The target is a VOC family protein from Actinomycetes, or possibly one domain of it: MIPFDTPDPRRLARWWADRLGAEVVLDADGFFCILAVPGWSTNLGFQLVESPTAGKNRVHLDLGWDEGQEREQGVAAWVDAGAEHLGQRGEADFHWDTFADPDGNQFCISSAH

The starting binder is a nanobody (VHH), numbered sequentially rather than by an antibody scheme: QVQLQESGGGLVQAGGSLRLSCAASGNLFSMNVMGWYRQAPGKEREFVAAILDDDNFRYADSVKGRFTISRDNAKNTVYLQMNSLKPEDTAVYYCASLERLYWGQGTQVTVSS

In silico complex, binder last:
Amino acid sequence: MIPFDTPDPRRLARWWADRLGAEVVLDADGFFCILAVPGWSTNLGFQLVESPTAGKNRVHLDLGWDEGQEREQGVAAWVDAGAEHLGQRGEADFHWDTFADPDGNQFCISSAH
Amino acid sequence: QVQLQESGGGLVQAGGSLRLSCAASGNLFSMNVMGWYRQAPGKEREFVAAILDDDNFRYADSVKGRFTISRDNAKNTVYLQMNSLKPEDTAVYYCASLERLYWGQGTQVTVSS
């Protein structure tokens, strides 16, 4: 399991569940939530911490665009859902986009192309 | 495979105390979040208490101040100290590895008036 420290486990777990097409499979009275992501070998956890450590996260998720997803539409959908788009990165033959989730956790989405 | 075995249930008069034990066979990881749930006849299973990462203890409002969750890592055992027991605490108590979504068989606690 990959745990996130968050002041609001239910809010963050539901946001990632929507974004990943995943299910909240445990809700321990809002103190701890587990998200099961289809096709993943591990779950995401969301642990109540009233004051999480500030700053850039030292580990981040590296996700892929869905098969056939046009990048610009995908970026717009994530931003519309509440992600902050921090920019496109990479070289001409490999690119990724860096985002922040509603708690400011940075993550990347890249093409499989 | 991890197995969870609860013990320490029984019949007790209101105002009394019980200590439940949950012995884990197999490996307890430092990231292994543990909890207690209970289920009374005709009711849904409800959260009682959890140990989160870094000994972050959480309690349902209905048991706060009366119940104490603890862990002995040397014995791979989680405890629930239940004081000032009330008839409404009557239930089957389940130990759980919340990270692994894994439940024990349960132990009956009956609190008589």

The site is largely made of strands. The target presents two aromatic rings, Phe31 and Phe32, hydrophobic residues including Leu26, Ile34 and Leu48, and the polar Gln47, with Met1, Asp29 and Glu50 in loops. The nanobody meets it with Val33 of CDR1, Phe47 of the framework, and parts of CDR2 and CDR3. All structures and binding effects here are model predictions, and experiments could show otherwise. Each step is made on the baseline, the best design so far.

The first mutation, V33R in CDR1, is predicted to strengthen binding. Valine touches only the target's Phe32, while arginine keeps that contact and extends to Pro3. The binder's Glu99 slips away from the target's Met1, but the longer reach at position 33 appears to outweigh this. V33R enters the baseline.

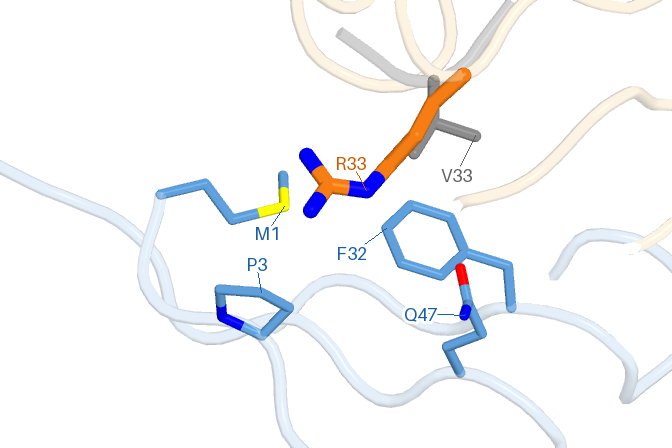
V33R near the target's Met1, Pro3, Phe32 and Gln47, with the old side chain in gray, the new one in orange and target residues in blue. Throughout, dashed lines are the polar contacts of just the one model drawn; the discussion ignores those that don't recur across predictions.

F57H, in CDR2, leaves predicted binding about the same. Neither ring makes a lasting contact with the target, which probably explains why a more polar one is tolerated. The binder's Glu99 regains the target's Met1 without evident benefit, and Phe57 stays.

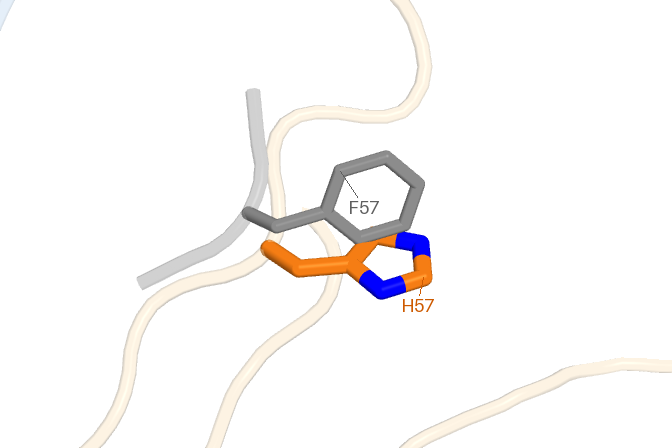
F57H, with no target residue close enough to be drawn.

Together, N56L and Y59R in CDR2 are predicted to weaken binding. Asn56 hydrogen-bonds to the backbone of the target's Leu48, whereas leucine has no polar group and only grazes Gln47 and Leu48. Position 59 remains at the fringe of the target's Phe31. The binder's Leu52 also loses contact with Gln47, and its Arg58 no longer rests against Leu48. The missing hydrogen bond is a plausible cause, though the two mutations cannot be separated. Neither is kept.

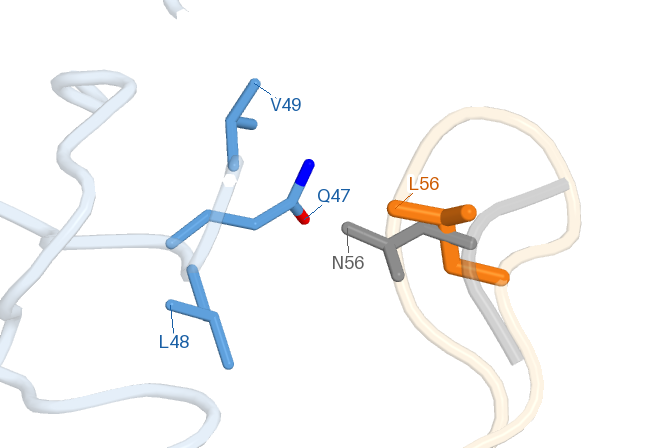
N56L beside the target's Gln47, Leu48 and Val49.

With D53A in CDR2, predicted binding is essentially unchanged. This residue hydrogen-bonds to the target's Gln47 through its own backbone, which alanine can do equally well. Aspartate's additional contact with Gln47 goes, while the binder's Arg33 gains a hydrogen bond there and Glu99 touches the target's Met1. The aspartate side chain seems dispensable, but the baseline retains it.

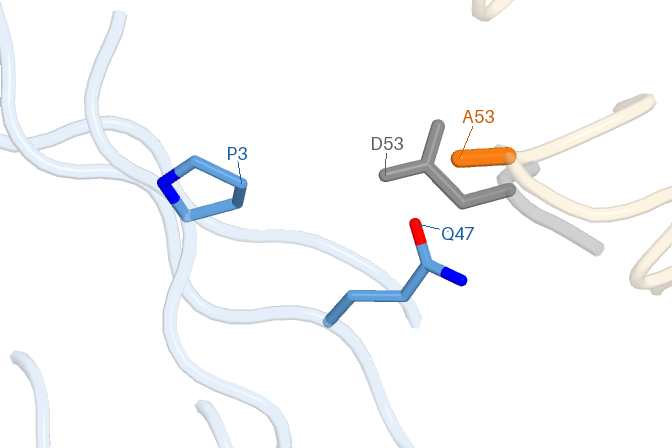
D53A near the target's Pro3 and Gln47.

The CDR3 pair E99V and L101Y is predicted to weaken binding greatly. In the baseline, Glu99 just brushes the target's Met1, and Leu101 nestles against Leu26 and Ile34. The mutant cannot be placed reliably on the target, so there are no new contacts to interpret. Either the lost charge or the bulkier ring could be responsible, and both mutations are dropped.

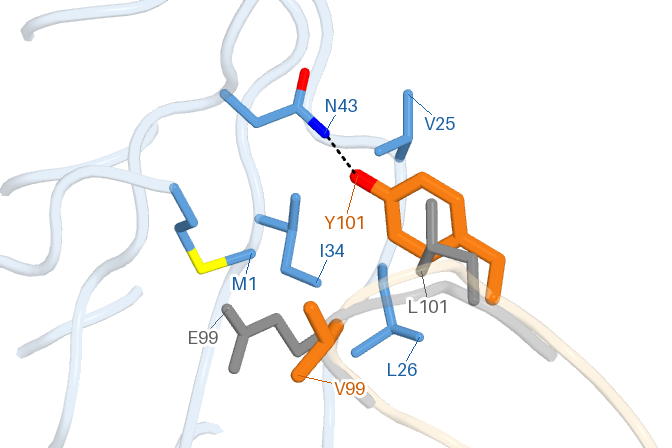
L101Y and E99V with the target's Met1, Val25, Leu26, Ile34 and Asn43.

L101G is also predicted to weaken binding sharply, again leaving the binder's position uncertain. Glycine removes the side chain that covers the target's Leu26 and Ile34 and makes the backbone more flexible. Either effect could unsettle CDR3, so this hydrophobic patch likely needs a nonpolar partner. Leu101 stays.

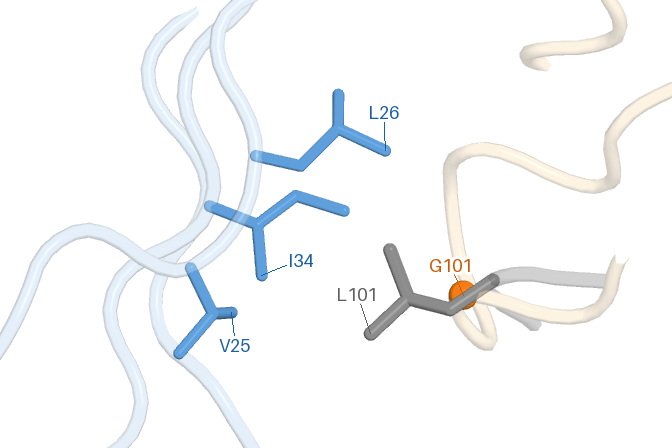
L101G near the target's Val25, Leu26 and Ile34.

Y59H, in CDR2, is predicted to strengthen binding. Histidine, like tyrosine, only skims the target's Phe31, and the differences lie elsewhere. The binder's Arg33 and Glu99 both come against the target's Met1, but its Leu101 loses Ile34 and its Asp54 approaches the like-charged Asp5 of the target. These mixed shifts do not clearly explain the gain. Y59H joins V33R in the baseline.

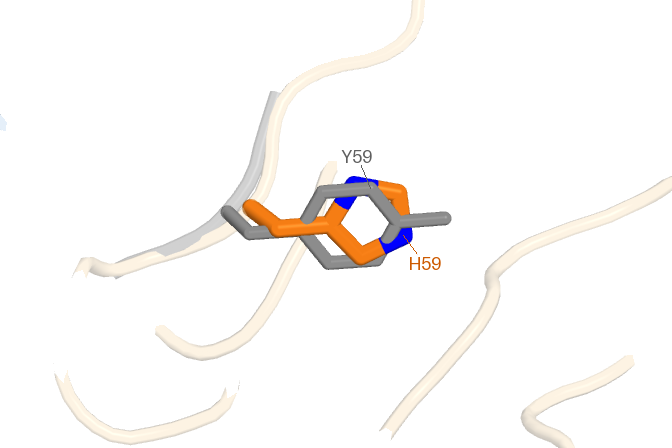
Y59H, with no target residue near enough to be shown.

For N56F, the prediction is much weaker binding. Phenylalanine cannot replace asparagine's hydrogen bond to the backbone of the target's Leu48, and hardly touches that residue. The binder's Arg58 loses its own bond to the same backbone, and Arg33 leaves the target's Met1. Leu101 recovers the target's Ile34 and the Asp54 repulsion eases, evidently without compensating. Both hydrophobic replacements at position 56 suggest that this part of the target needs a hydrogen-bonding partner. Asn56 is retained.

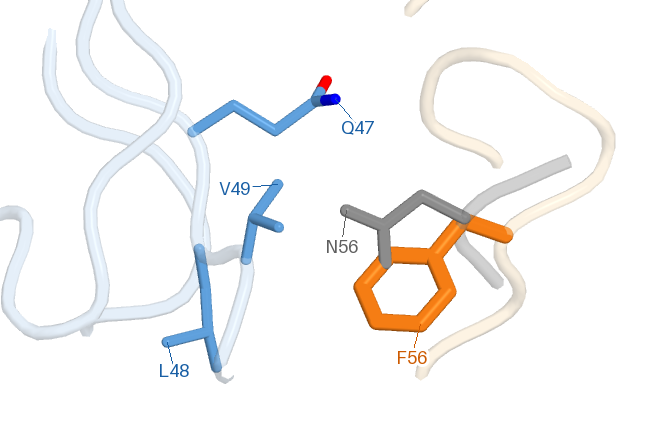
N56F beside the target's Gln47, Leu48 and Val49.

Combining R33Y with L101M is predicted to strengthen binding. Tyrosine keeps arginine's contacts with the target's Met1 and Phe32, and also lies against Gln47 and hydrogen-bonds to it. Methionine keeps the target's Leu26 and reaches Val25. The binder's Asp54 is no longer close to the target's Asp5, although Leu52 loses Gln47 and Leu98 loses Leu26. Both new side chains look suited to their surroundings, but this step cannot divide the credit. Both are carried forward, alongside His59.

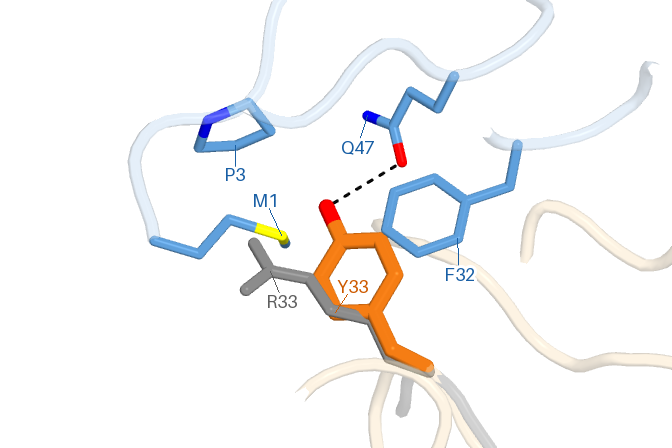
R33Y among the target's Met1, Pro3, Phe32 and Gln47.

Y33M is predicted to weaken binding substantially. Methionine holds on to the target's Phe32 but gives up Met1 and Gln47, hydrogen bond included. A new contact between the binder's Met101 and the target's Ile34 does not make up for this. A long nonpolar side chain is apparently not enough here, and Tyr33 stays.

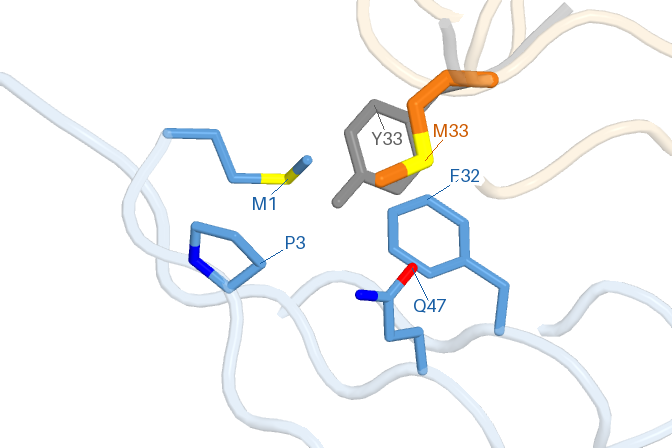
Y33M with the target's Met1, Pro3, Phe32 and Gln47.

Y33T likewise weakens predicted binding. Threonine has a hydroxyl but is short, and it meets the target's Phe31 in place of Met1, Phe32 and Gln47. The interface rearranges: the binder's Ala50 takes over Phe31 from Phe47, Leu52 leaves Phe32, and Asn56 loses its bond to Leu48. Arg58 gains a salt bridge and a backbone hydrogen bond with the target's Asp29. This suggests that tyrosine helps set how the whole binder sits. The baseline is unchanged.

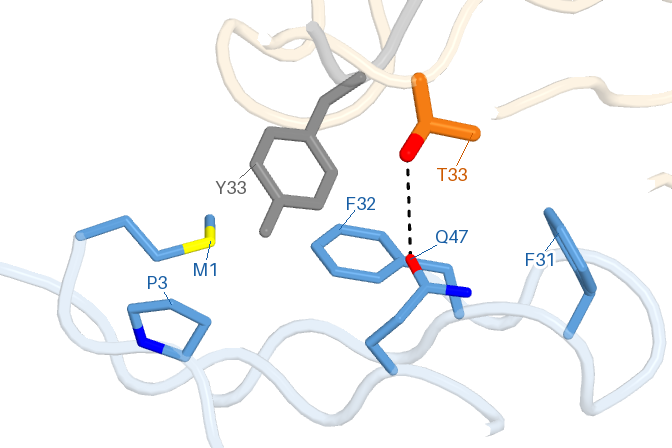
Y33T near the target's Met1, Pro3, Phe31, Phe32 and Gln47.

H59E and L98Y, made together, are predicted to weaken binding. Glutamate stays as peripheral to the target's Phe31 as histidine. In CDR3, tyrosine keeps leucine's contact with the target's Phe32 and adds Leu26, while the binder's Tyr33 picks up Pro3. However, Glu99 loses the target's Met1 and Met101 loses Val25. The larger ring may displace its neighbors, or the added charge may be unfavorable. Neither mutation is adopted.

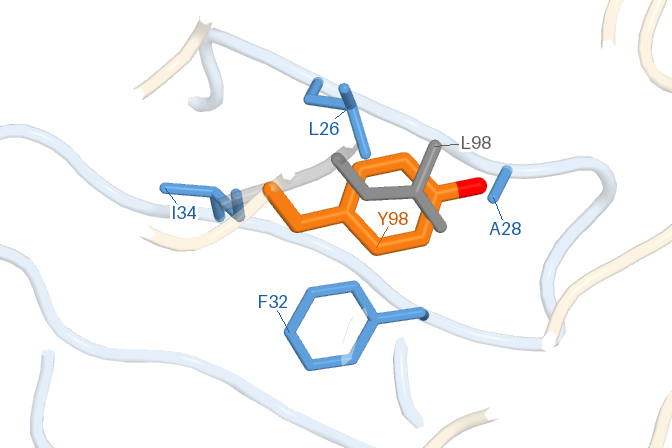
L98Y among the target's Leu26, Ala28, Phe32 and Ile34.

Predicted binding also weakens with Y33A. Alanine touches the target's Phe32 but cannot reach Met1 or Gln47. Much as with threonine, the binder's Ala50 replaces Phe47 against Phe31, and Leu52 leaves Phe32, this time for Gln47. Arg58 switches its backbone hydrogen bond from the target's Leu48 to Asp29. The binder seems to shift into the space left by the ring, and tyrosine is kept.

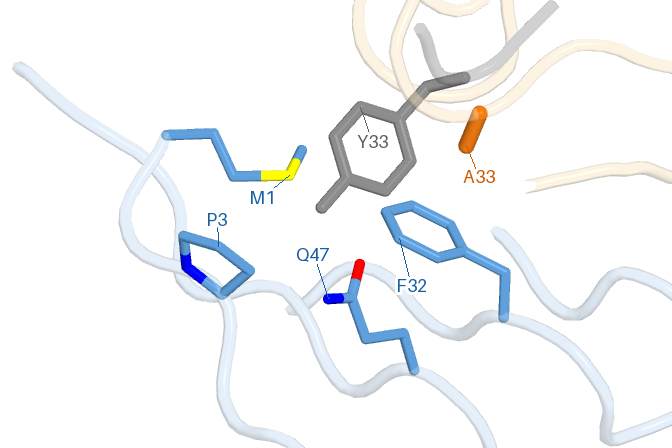
Y33A with the target's Met1, Pro3, Phe32 and Gln47.

R58W, in CDR2, is predicted to weaken binding. Arginine lies against the target's Phe31 and Leu48, hydrogen-bonds to the Leu48 backbone and forms a salt bridge with Glu50. Tryptophan reproduces only the nonpolar contacts, and the binder's Asn56 loses its bond to Leu48 as well. Leu52 and Leu98 regain the target's Gln47 and Leu26 respectively, but the polar interactions seem to matter more. Arg58 remains.

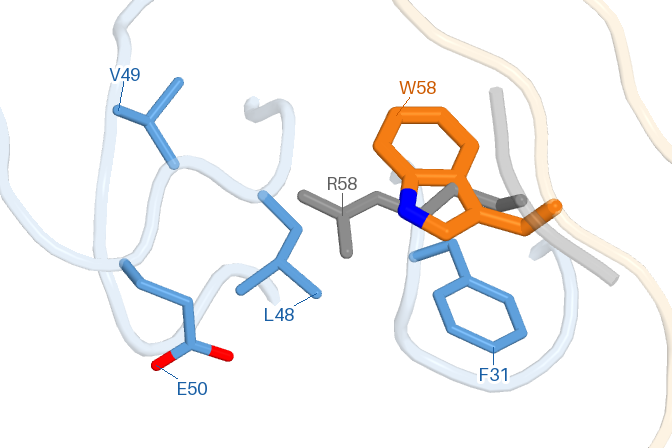
R58W beside the target's Phe31, Leu48, Val49 and Glu50.

With E99W in CDR3, predicted binding becomes far weaker, and no dependable arrangement of the complex emerges. Glutamate's only contact is with the target's Met1, and it has come and gone in earlier steps, so it hardly explains so large a loss. Both designs with a hydrophobic residue here fare badly, perhaps because glutamate supports the loop's shape or suits an exposed position. Glu99 is kept.

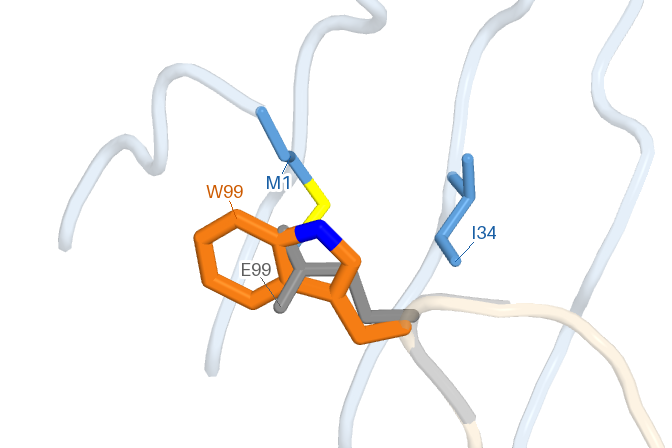
E99W near the target's Met1 and Ile34.

Y33H makes little difference to predicted binding. Histidine preserves the contacts with the target's Met1 and Phe32 and the hydrogen bond to Gln47, though it rests less against Gln47. The binder's Asp53 gains a hydrogen bond to Gln47 but nears the target's like-charged Asp5. A ring with a polar group appears to be what tyrosine and histidine usefully share. With no clear gain, Tyr33 stays.

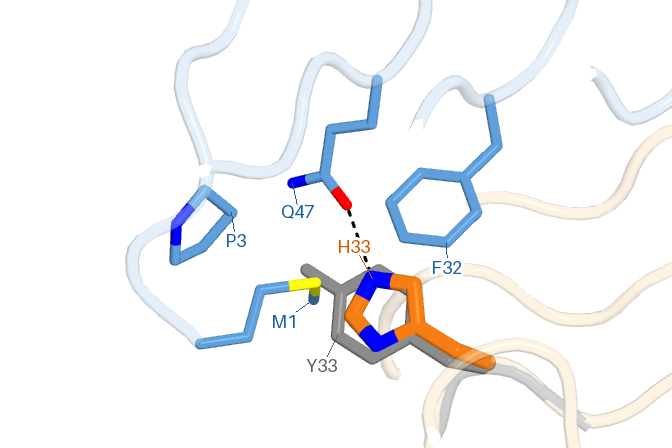
Y33H among the target's Met1, Pro3, Phe32 and Gln47.

Y33S is predicted to weaken binding severely, and the binder has no trustworthy placement. Serine has a hydroxyl, but presumably cannot span the target's Met1, Phe32 and Gln47 as tyrosine does. The contacts do not explain why it fares worse than alanine or threonine. It is not adopted.

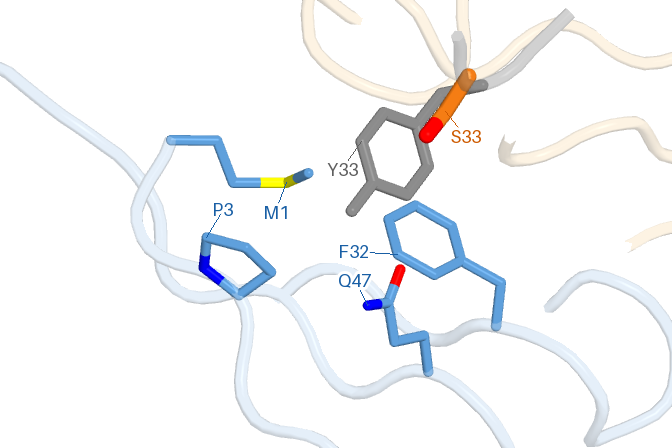
Y33S near the target's Met1, Pro3, Phe32 and Gln47.

L98Y on its own is predicted to weaken binding. Tyrosine again adds the target's Leu26 to Phe32, the binder's Tyr33 gains Pro3, and Glu99 loses Met1. This mutation is therefore unfavorable even without H59E. Extra contact does not guarantee a better fit, and the ring may strain CDR3. Leu98 stays.

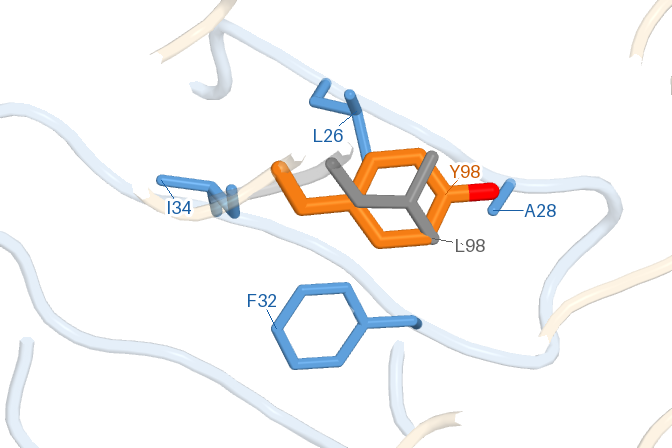
L98Y with the target's Leu26, Ala28, Phe32 and Ile34.

The best design overall carries V33Y, Y59H and L101M. It is predicted to bind far more strongly than the starting nanobody, although its modelled interface is only moderately certain.

Its sequence is: QVQLQESGGGLVQAGGSLRLSCAASGNLFSMNYMGWYRQAPGKEREFVAAILDDDNFRHADSVKGRFTISRDNAKNTVYLQMNSLKPEDTAVYYCASLERMYWGQGTQVTVSS

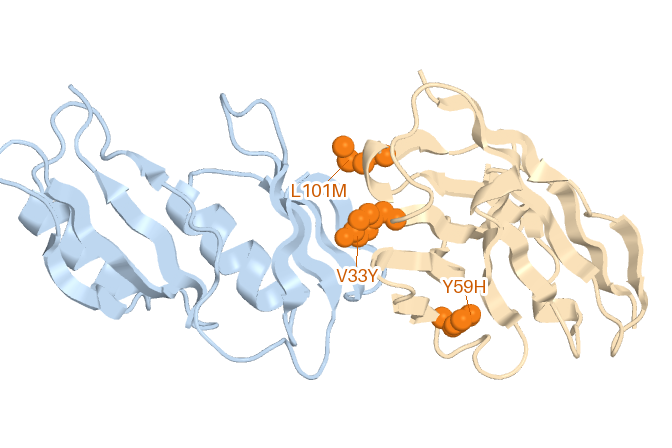
The final complex, with the target in pale blue, the binder in pale orange and the side chains that differ from the start as orange spheres.

For this target, the predictions favor a hydrogen-bonding ring at binder position 33, tyrosine or histidine, that spans the target's Met1, Phe32 and Gln47. They favor polar partners for the backbone of the target's Leu48, namely Asn56 and Arg58, with the arginine also pairing with Glu50. The target's Phe31 and Phe32 are covered by the binder's Phe47 and Leu52, neither of which was varied, and by Leu98. Position 101 suits a flexible hydrophobic side chain, leucine or methionine, against the target's Leu26. Glutamate at 99 and histidine at 59 are preferred for less clear reasons, while 53 and 57 tolerate the replacements tried.

The predictions argue against small side chains or methionine at 33, hydrophobic replacements at 56, 58 and 99, tyrosine at 98 and glycine at 101.